A minibinder for an HMA domain-containing protein from Bacillota

The binder covered a surface made mostly of beta strands on its target, an HMA domain-containing protein from Bacillota. Both the structures and the binding outcomes described here came from computation, not measurement.

Target sequence: MVKTFMINVENLKTDEDVKKIESYFETNLDGVEKLDINLSLKLVSVRYNDSIGSPKYILDAFNRLGYTVR

Starting binder: SLPTEDEFFNSKYLLNLIASDLKEGRITGRKAVGSLQFVLRFVREMSPNVAGDPRARKLVKLGNKYLKRAKKAHAAEEAARNQ

Predicted starting complex, target first:
């Protein structure tokens, strides 16, 4: 089943942050179907298949990349 | 305060976080408006028939309440900038 998980990323600051996150998700996380990042608002929406992915895997990815999720 | 797998709880959490950030001065009214609209868009995508979904109706009502506050704050910011 496809679900949406939304997070606030406190230290999301630059276009390079957006590119880093997008690249990581494309190469390392199966089950993520769409990633919507609004840099100005520091908001991210992740559409994922909950049979493969989970909010925990998504949060772990952001934390591994050095991002703080509120 | 980690997000949860429940999409409706996640949406409610973010609406409350944005309202708190505005109240505490961590974001402007302008950014609060945009952020609330961002969350409400995904509420509508999760539950396209809002009127038929009590969970979505509660979230939209809460979001609209916070949006009214955010728009008022934004207008005050604009008035102050123009003085």
């Amino acid at each position: 089943m496809v679900k949406t998980f939304m997070i606030n990323v406190e230290n999301l600051k630059t276009d390079e942050d957006v590119k880093k996150i997008e690249s990581y998700f494309e190469t390392n996380l199966d089950g993520v179907e769409k990633l919507d990042i609004n840099l100005s608002l520091k908001l991210v929406s992740v559409r994922y298949n909950d049979s493969i992915g989970s909010p925990k895997y998504i949060l772990d990815a952001f934390n591994r990349l050095g991002y703080t999720v509120r | 305060s980690l997000p949860t797998e429940d999409e409706f709880f996640n949406s409610k959490y973010l609406l409350n976080l944005i309202a708190s950030d505005l109240k505490e001065g961590r974001i402007t009214g302008r950014k609060a408006v945009g952020s609330l609209q961002f969350v409400l868009r995904f509420v509508r995508e999760m539950s396209p028939n809002v009127a038929g979904d009590p969970r979505a109706r509660k979230l939209v009502k809460l979001g609209n309440k916070y949006l009214k506050r955010a728009k008022k704050a934004h207008a005050a910011e604009e008035a102050a900038r123009n003085q």

The first helix of the 83-residue binder ran along target residues K3 to N8 and reached target R70. Its second helix lay across the strands, touching target residues including M6, L43 and S45. All changes were made in the binder.

1. Changing L to M at position 14, in the first helix, was predicted to be advantageous. Leucine had touched target M6, whereas methionine also reached I7, perhaps because its flexible, unbranched chain fitted better along the strand. Binder L2 gained packing against target L59, V69 and R70, while binder Y13 lost its hydrogen bond to the R70 backbone. This design became the current lead.

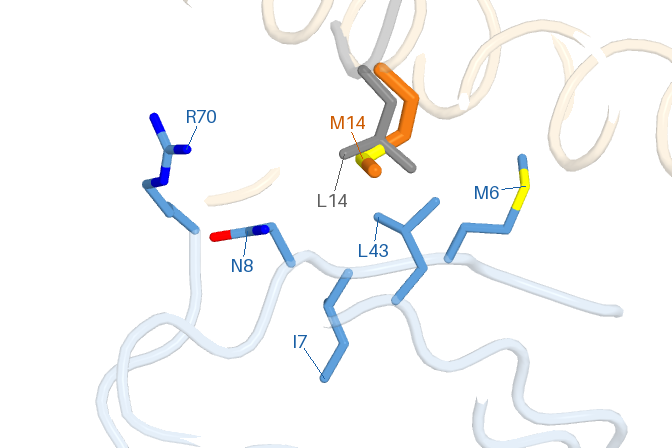
L to M at position 14, with the old side chain gray, the new one orange and target M6, I7, N8, L43 and R70 blue. These views use one predicted model apiece and draw its polar contacts as dashes; only those that persist from model to model count as bonds in the text.

2. Together, E to I at position 5, F to N at position 38 and F to Q at position 42 were predicted to be very damaging. In the second helix, F38 had covered target M6, L43, V44 and S45, of which asparagine kept only L43. Binder Q42 traded packing on target T4 for a hydrogen bond to S45, and position 5 still touched target P55. Lost aromatic coverage was a plausible cause, though not an isolated one.

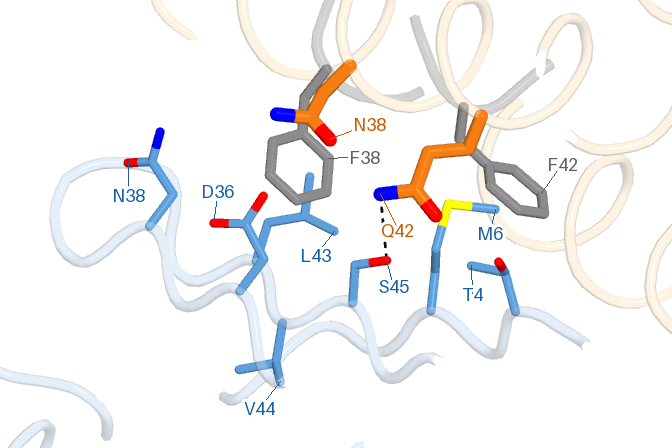
F to N at position 38 and F to Q at position 42, with target residues including M6, L43 and S45.

3. The predicted effect of L to N at position 2, T to S at position 4 and Y to N at position 13 was negative. None of the replacements held a steady contact. The opening loop gave up its packing on target F5, P55, L59, V69 and R70, and position 13 also let go of R70.

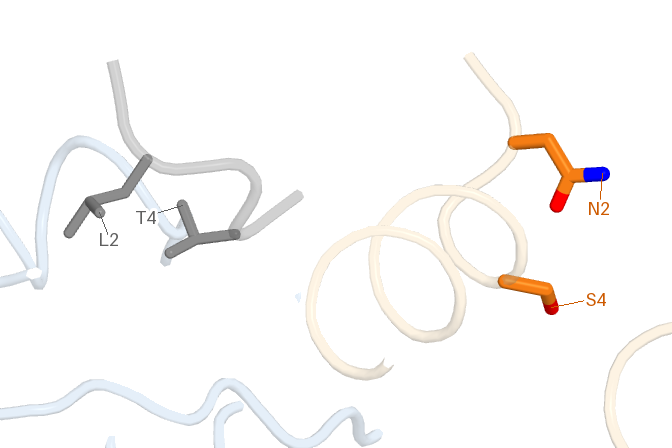
L to N at position 2 and T to S at position 4, with the old binder overlaid on the new pose.

4. Combining E to K at position 5, N to D at position 10 and F to A at position 42 was predicted to destabilize the complex greatly. Binder N10 had hydrogen-bonded to the backbone of target M6, but aspartate, which lacks the amide donor, did not. Alanine no longer reached target T4, while the lysine stayed against target P55. Either loss could have mattered.

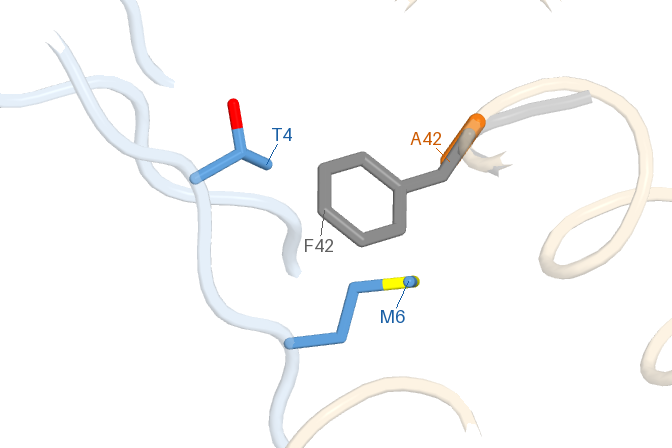
F to A at position 42, with target T4 and M6.

5. For V to I at position 43, in the second helix, the predicted effect was negative. Neither residue steadily touched the target. The opening loop lost some packing, but the contacts did not show why.

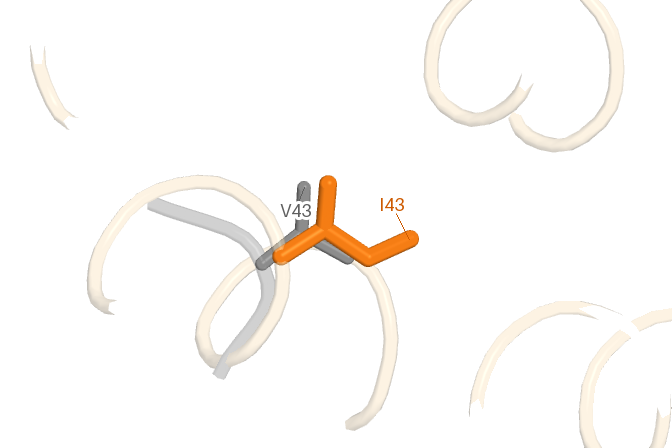
V to I at position 43.

6. This round brought L to K at position 2, D to E at position 21 and K to H at position 31, and was predicted to be highly damaging. The new lysine only grazed target M1, and binder T4 and E5 left target P55. Glutamate preserved the salt bridge to target R70, and histidine bonded to the backbone of target L41 instead of S40. The loop's lost hydrophobic packing may have contributed.

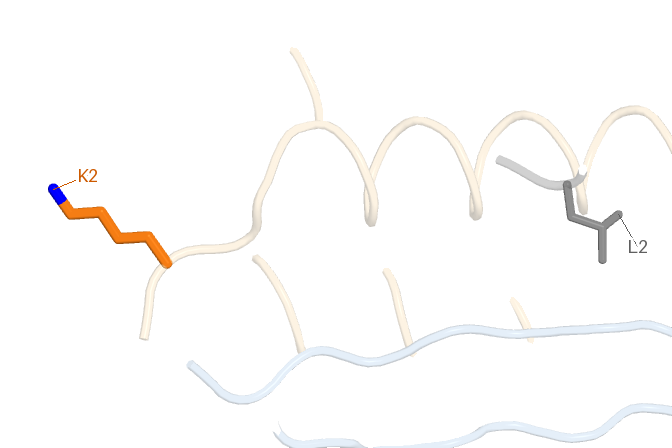
L to K at position 2, with the old binder overlaid on the new pose.

7. Changing L to F at position 36, F to H at position 42 and A to P at position 51 was predicted to stabilize the complex. Histidine kept a ring against target M6 and added hydrogen bonds to target D36 and S45, which a phenyl ring cannot make. Binder E45 formed a salt bridge with target K34, and binder M46 met target T4. Positions 36 and 51 made no steady contact but might have helped indirectly. All three changes entered the current lead.

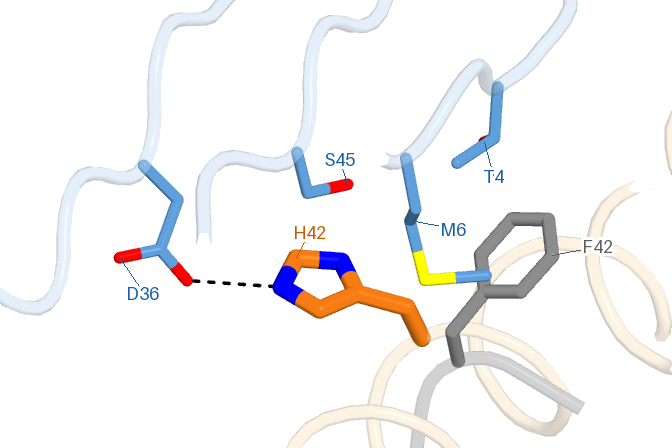
F to H at position 42, with target T4, M6, D36 and S45.

8. In the loop between the first two helices, R to K at position 26 was predicted to be tolerated, with no gain. Either residue put a positive charge near target R70, and the current lead kept arginine.

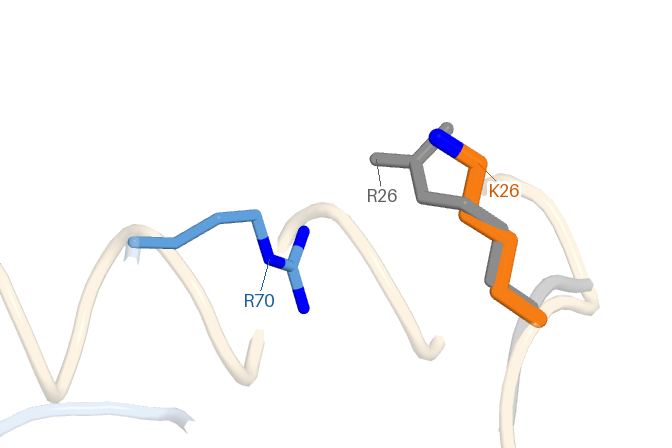
R to K at position 26, with target R70.

9. The predicted effect of M to W at position 14 was strongly negative. Tryptophan touched target L43 in place of I7, and the binder shifted. Binder E7 lost target K3 and its hydrogen bond to the target T4 backbone, while binder N10 came off target F5. The rigid ring was probably too bulky here.

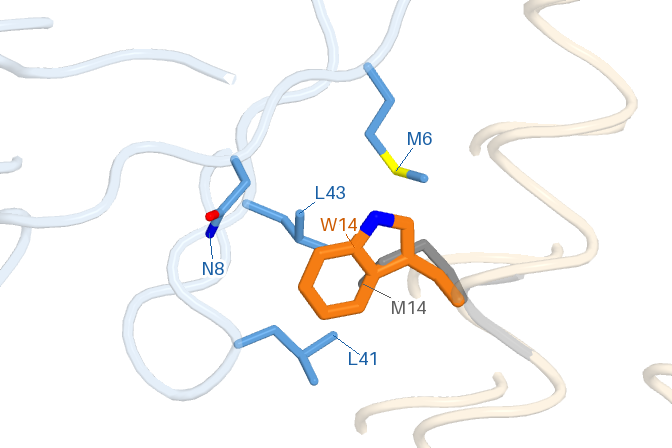
M to W at position 14, with target M6, N8, L41 and L43 and the old binder overlaid on the new pose.

10. In the first helix, L to H at position 17 was predicted to be neutral. Histidine stayed against target R70 and added N8, but binder Y13 lost R70 and binder E45 lost its salt bridge. These may have cancelled out, and the change was not kept.

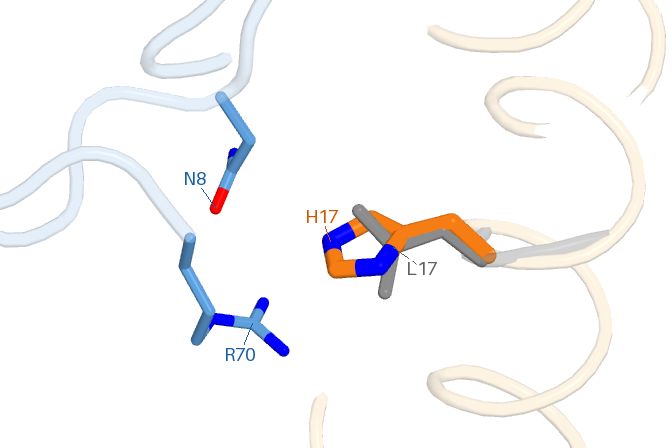
L to H at position 17, with target N8 and R70.

11. Making P to D at position 3, L to Q at position 17 and S to W at position 35 together was predicted to be severely damaging. The binder could not be placed reliably, so its new contacts were unknown. In the second helix, S35 had only brushed target L41 and L43, and tryptophan may not have fitted there.

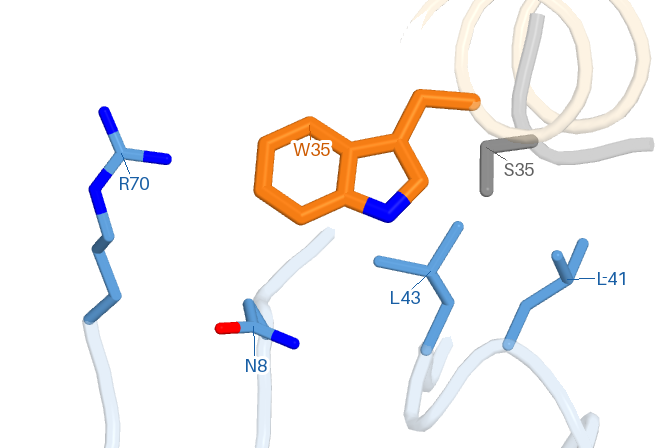
S to W at position 35, with target N8, L41, L43 and R70.

12. On its own, N to T at position 10 was predicted to destabilize the complex sharply. The hydrogen bond to the target M6 backbone disappeared, and contact with target F5 became marginal. The shorter, branched threonine apparently could not reach the strand as asparagine had.

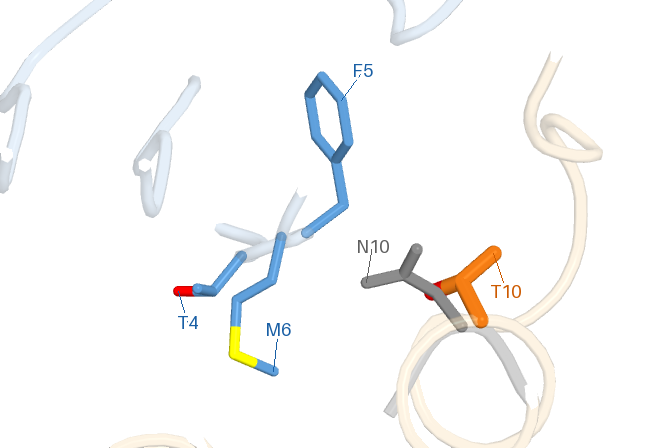
N to T at position 10, with target T4, F5 and M6.

13. For E to S at position 5, E to R at position 7 and S to N at position 35, the predicted effect was very negative. No trustworthy binding arrangement emerged, leaving the cause uncertain. Binder E7 had rested against target K3 and bonded to the target T4 backbone, so arginine might have broken that bond and repelled the lysine.

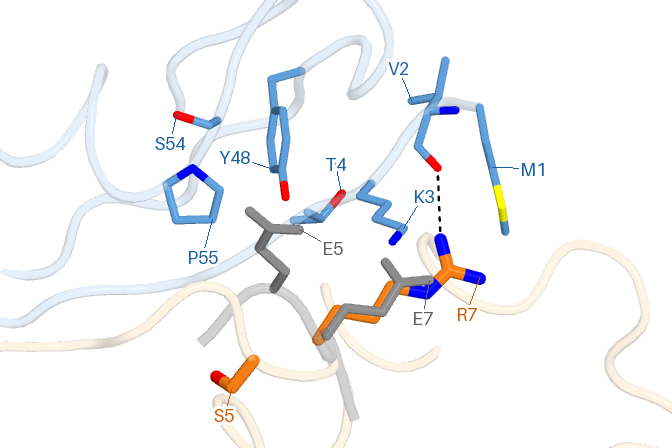
E to R at position 7 and E to S at position 5, with target residues including K3, T4 and P55.

14. The single change of S to Y at position 35 was predicted to be very damaging. Tyrosine packed against target L41 and L43 and hydrogen-bonded to the L41 backbone, but binder F38 lost target V44 and binder E45 lost its salt bridge. Despite its added contacts, the ring may have disturbed how the second helix sat.

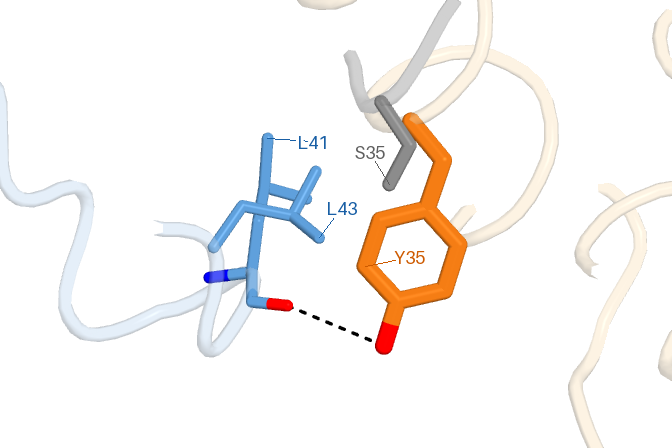
S to Y at position 35, with target L41 and L43.

15. Changing N to Q at position 10 had a strongly negative predicted effect. Glutamine kept both the packing on target F5 and the bond to the M6 backbone, so the local contacts did not explain it. Its extra length may have nudged the binder, since H42 lost packing on target D36 and binder M46 left target T4.

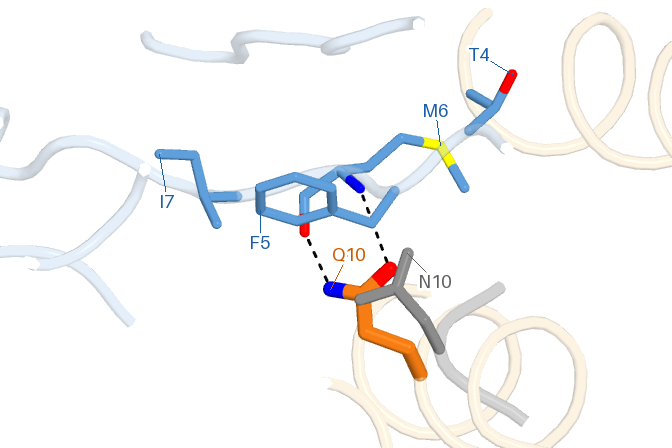
N to Q at position 10, with target T4, F5, M6 and I7.

16. In the first helix, S to I at position 11 was predicted to be tolerated. Isoleucine turned a glancing contact with target M6 into packing, while binder F38 exchanged target V44 for M6. With no net benefit, the current lead retained serine.

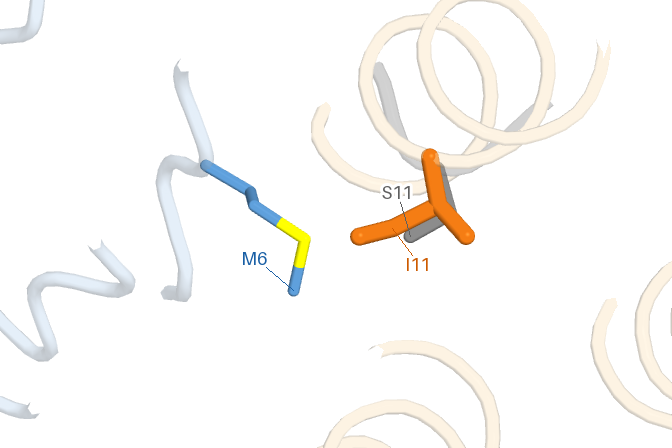
S to I at position 11, with target M6.

17. The predicted effect of R to G at position 26 was negligible. Glycine removed the positive charge near target R70, which suggested that any repulsion there had cost little. The change was not carried forward.

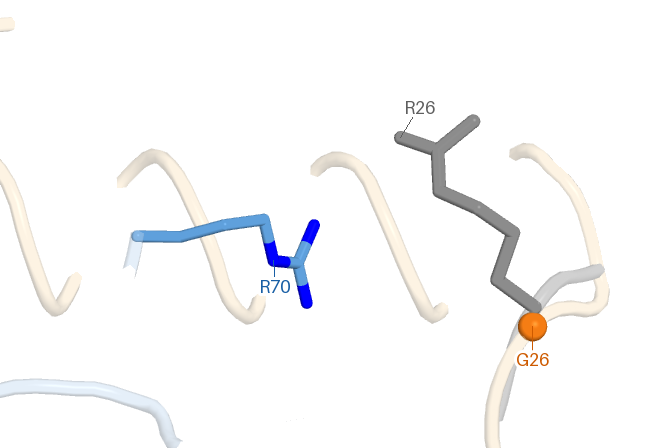
R to G at position 26, with target R70.

18. In the opening loop, P to I at position 3 was predicted to be advantageous. Proline had skimmed target F5, and isoleucine made no steady contact. However, binder T4 now packed against target M1 and K3, and binder D6 formed a salt bridge with K3, although the E45 bridge was lost. Removing proline's backbone restraint may have let the loop resettle. The change was kept.

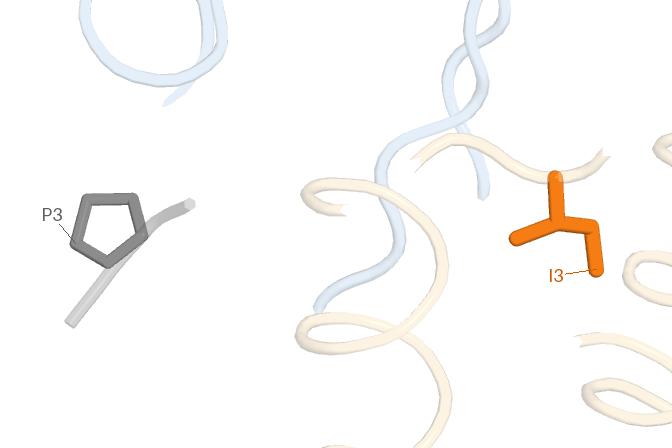
P to I at position 3, with the old binder overlaid on the new pose.

The best design overall combined the changes from rounds 1, 7 and 18. Its interface was confidently modelled, and it was predicted to bind far better than the starting binder.

Final binder: SLITEDEFFNSKYMLNLIASDLKEGRITGRKAVGSFQFVLRHVREMSPNVPGDPRARKLVKLGNKYLKRAKKAHAAEEAARNQ

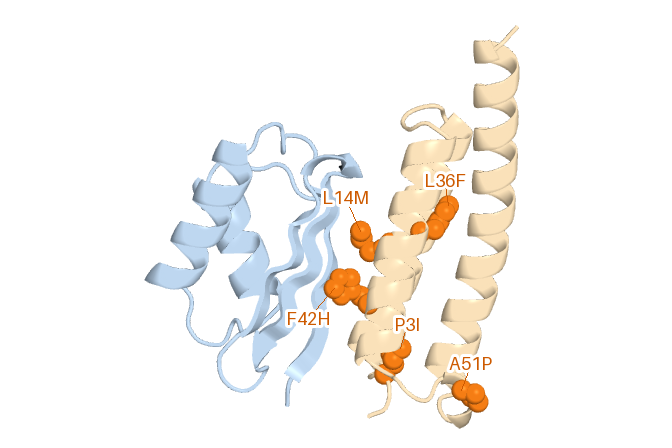
The final complex, with the target pale blue, the binder pale orange and side chains that differ from the start as orange spheres.

The predictions favored a binder that hydrogen-bonded to the backbone of the target's first strand through E7 and N10, with asparagine preferred even over glutamine. They also favored flexible, hydrophobic M14 against target M6 to N8. Aromatic F38 over target L43 to S45 and the polar ring of H42 beside target D36 and S45 appeared useful, though both were tested only alongside other changes. Acidic binder residues D6 and D21 paired with target K3 and R70 at the edges, while positions 11, 17 and 26 allowed some variation. The predictions argued against replacing N10, putting bulky rings at positions 14 or 35, or stripping the opening loop of its packing.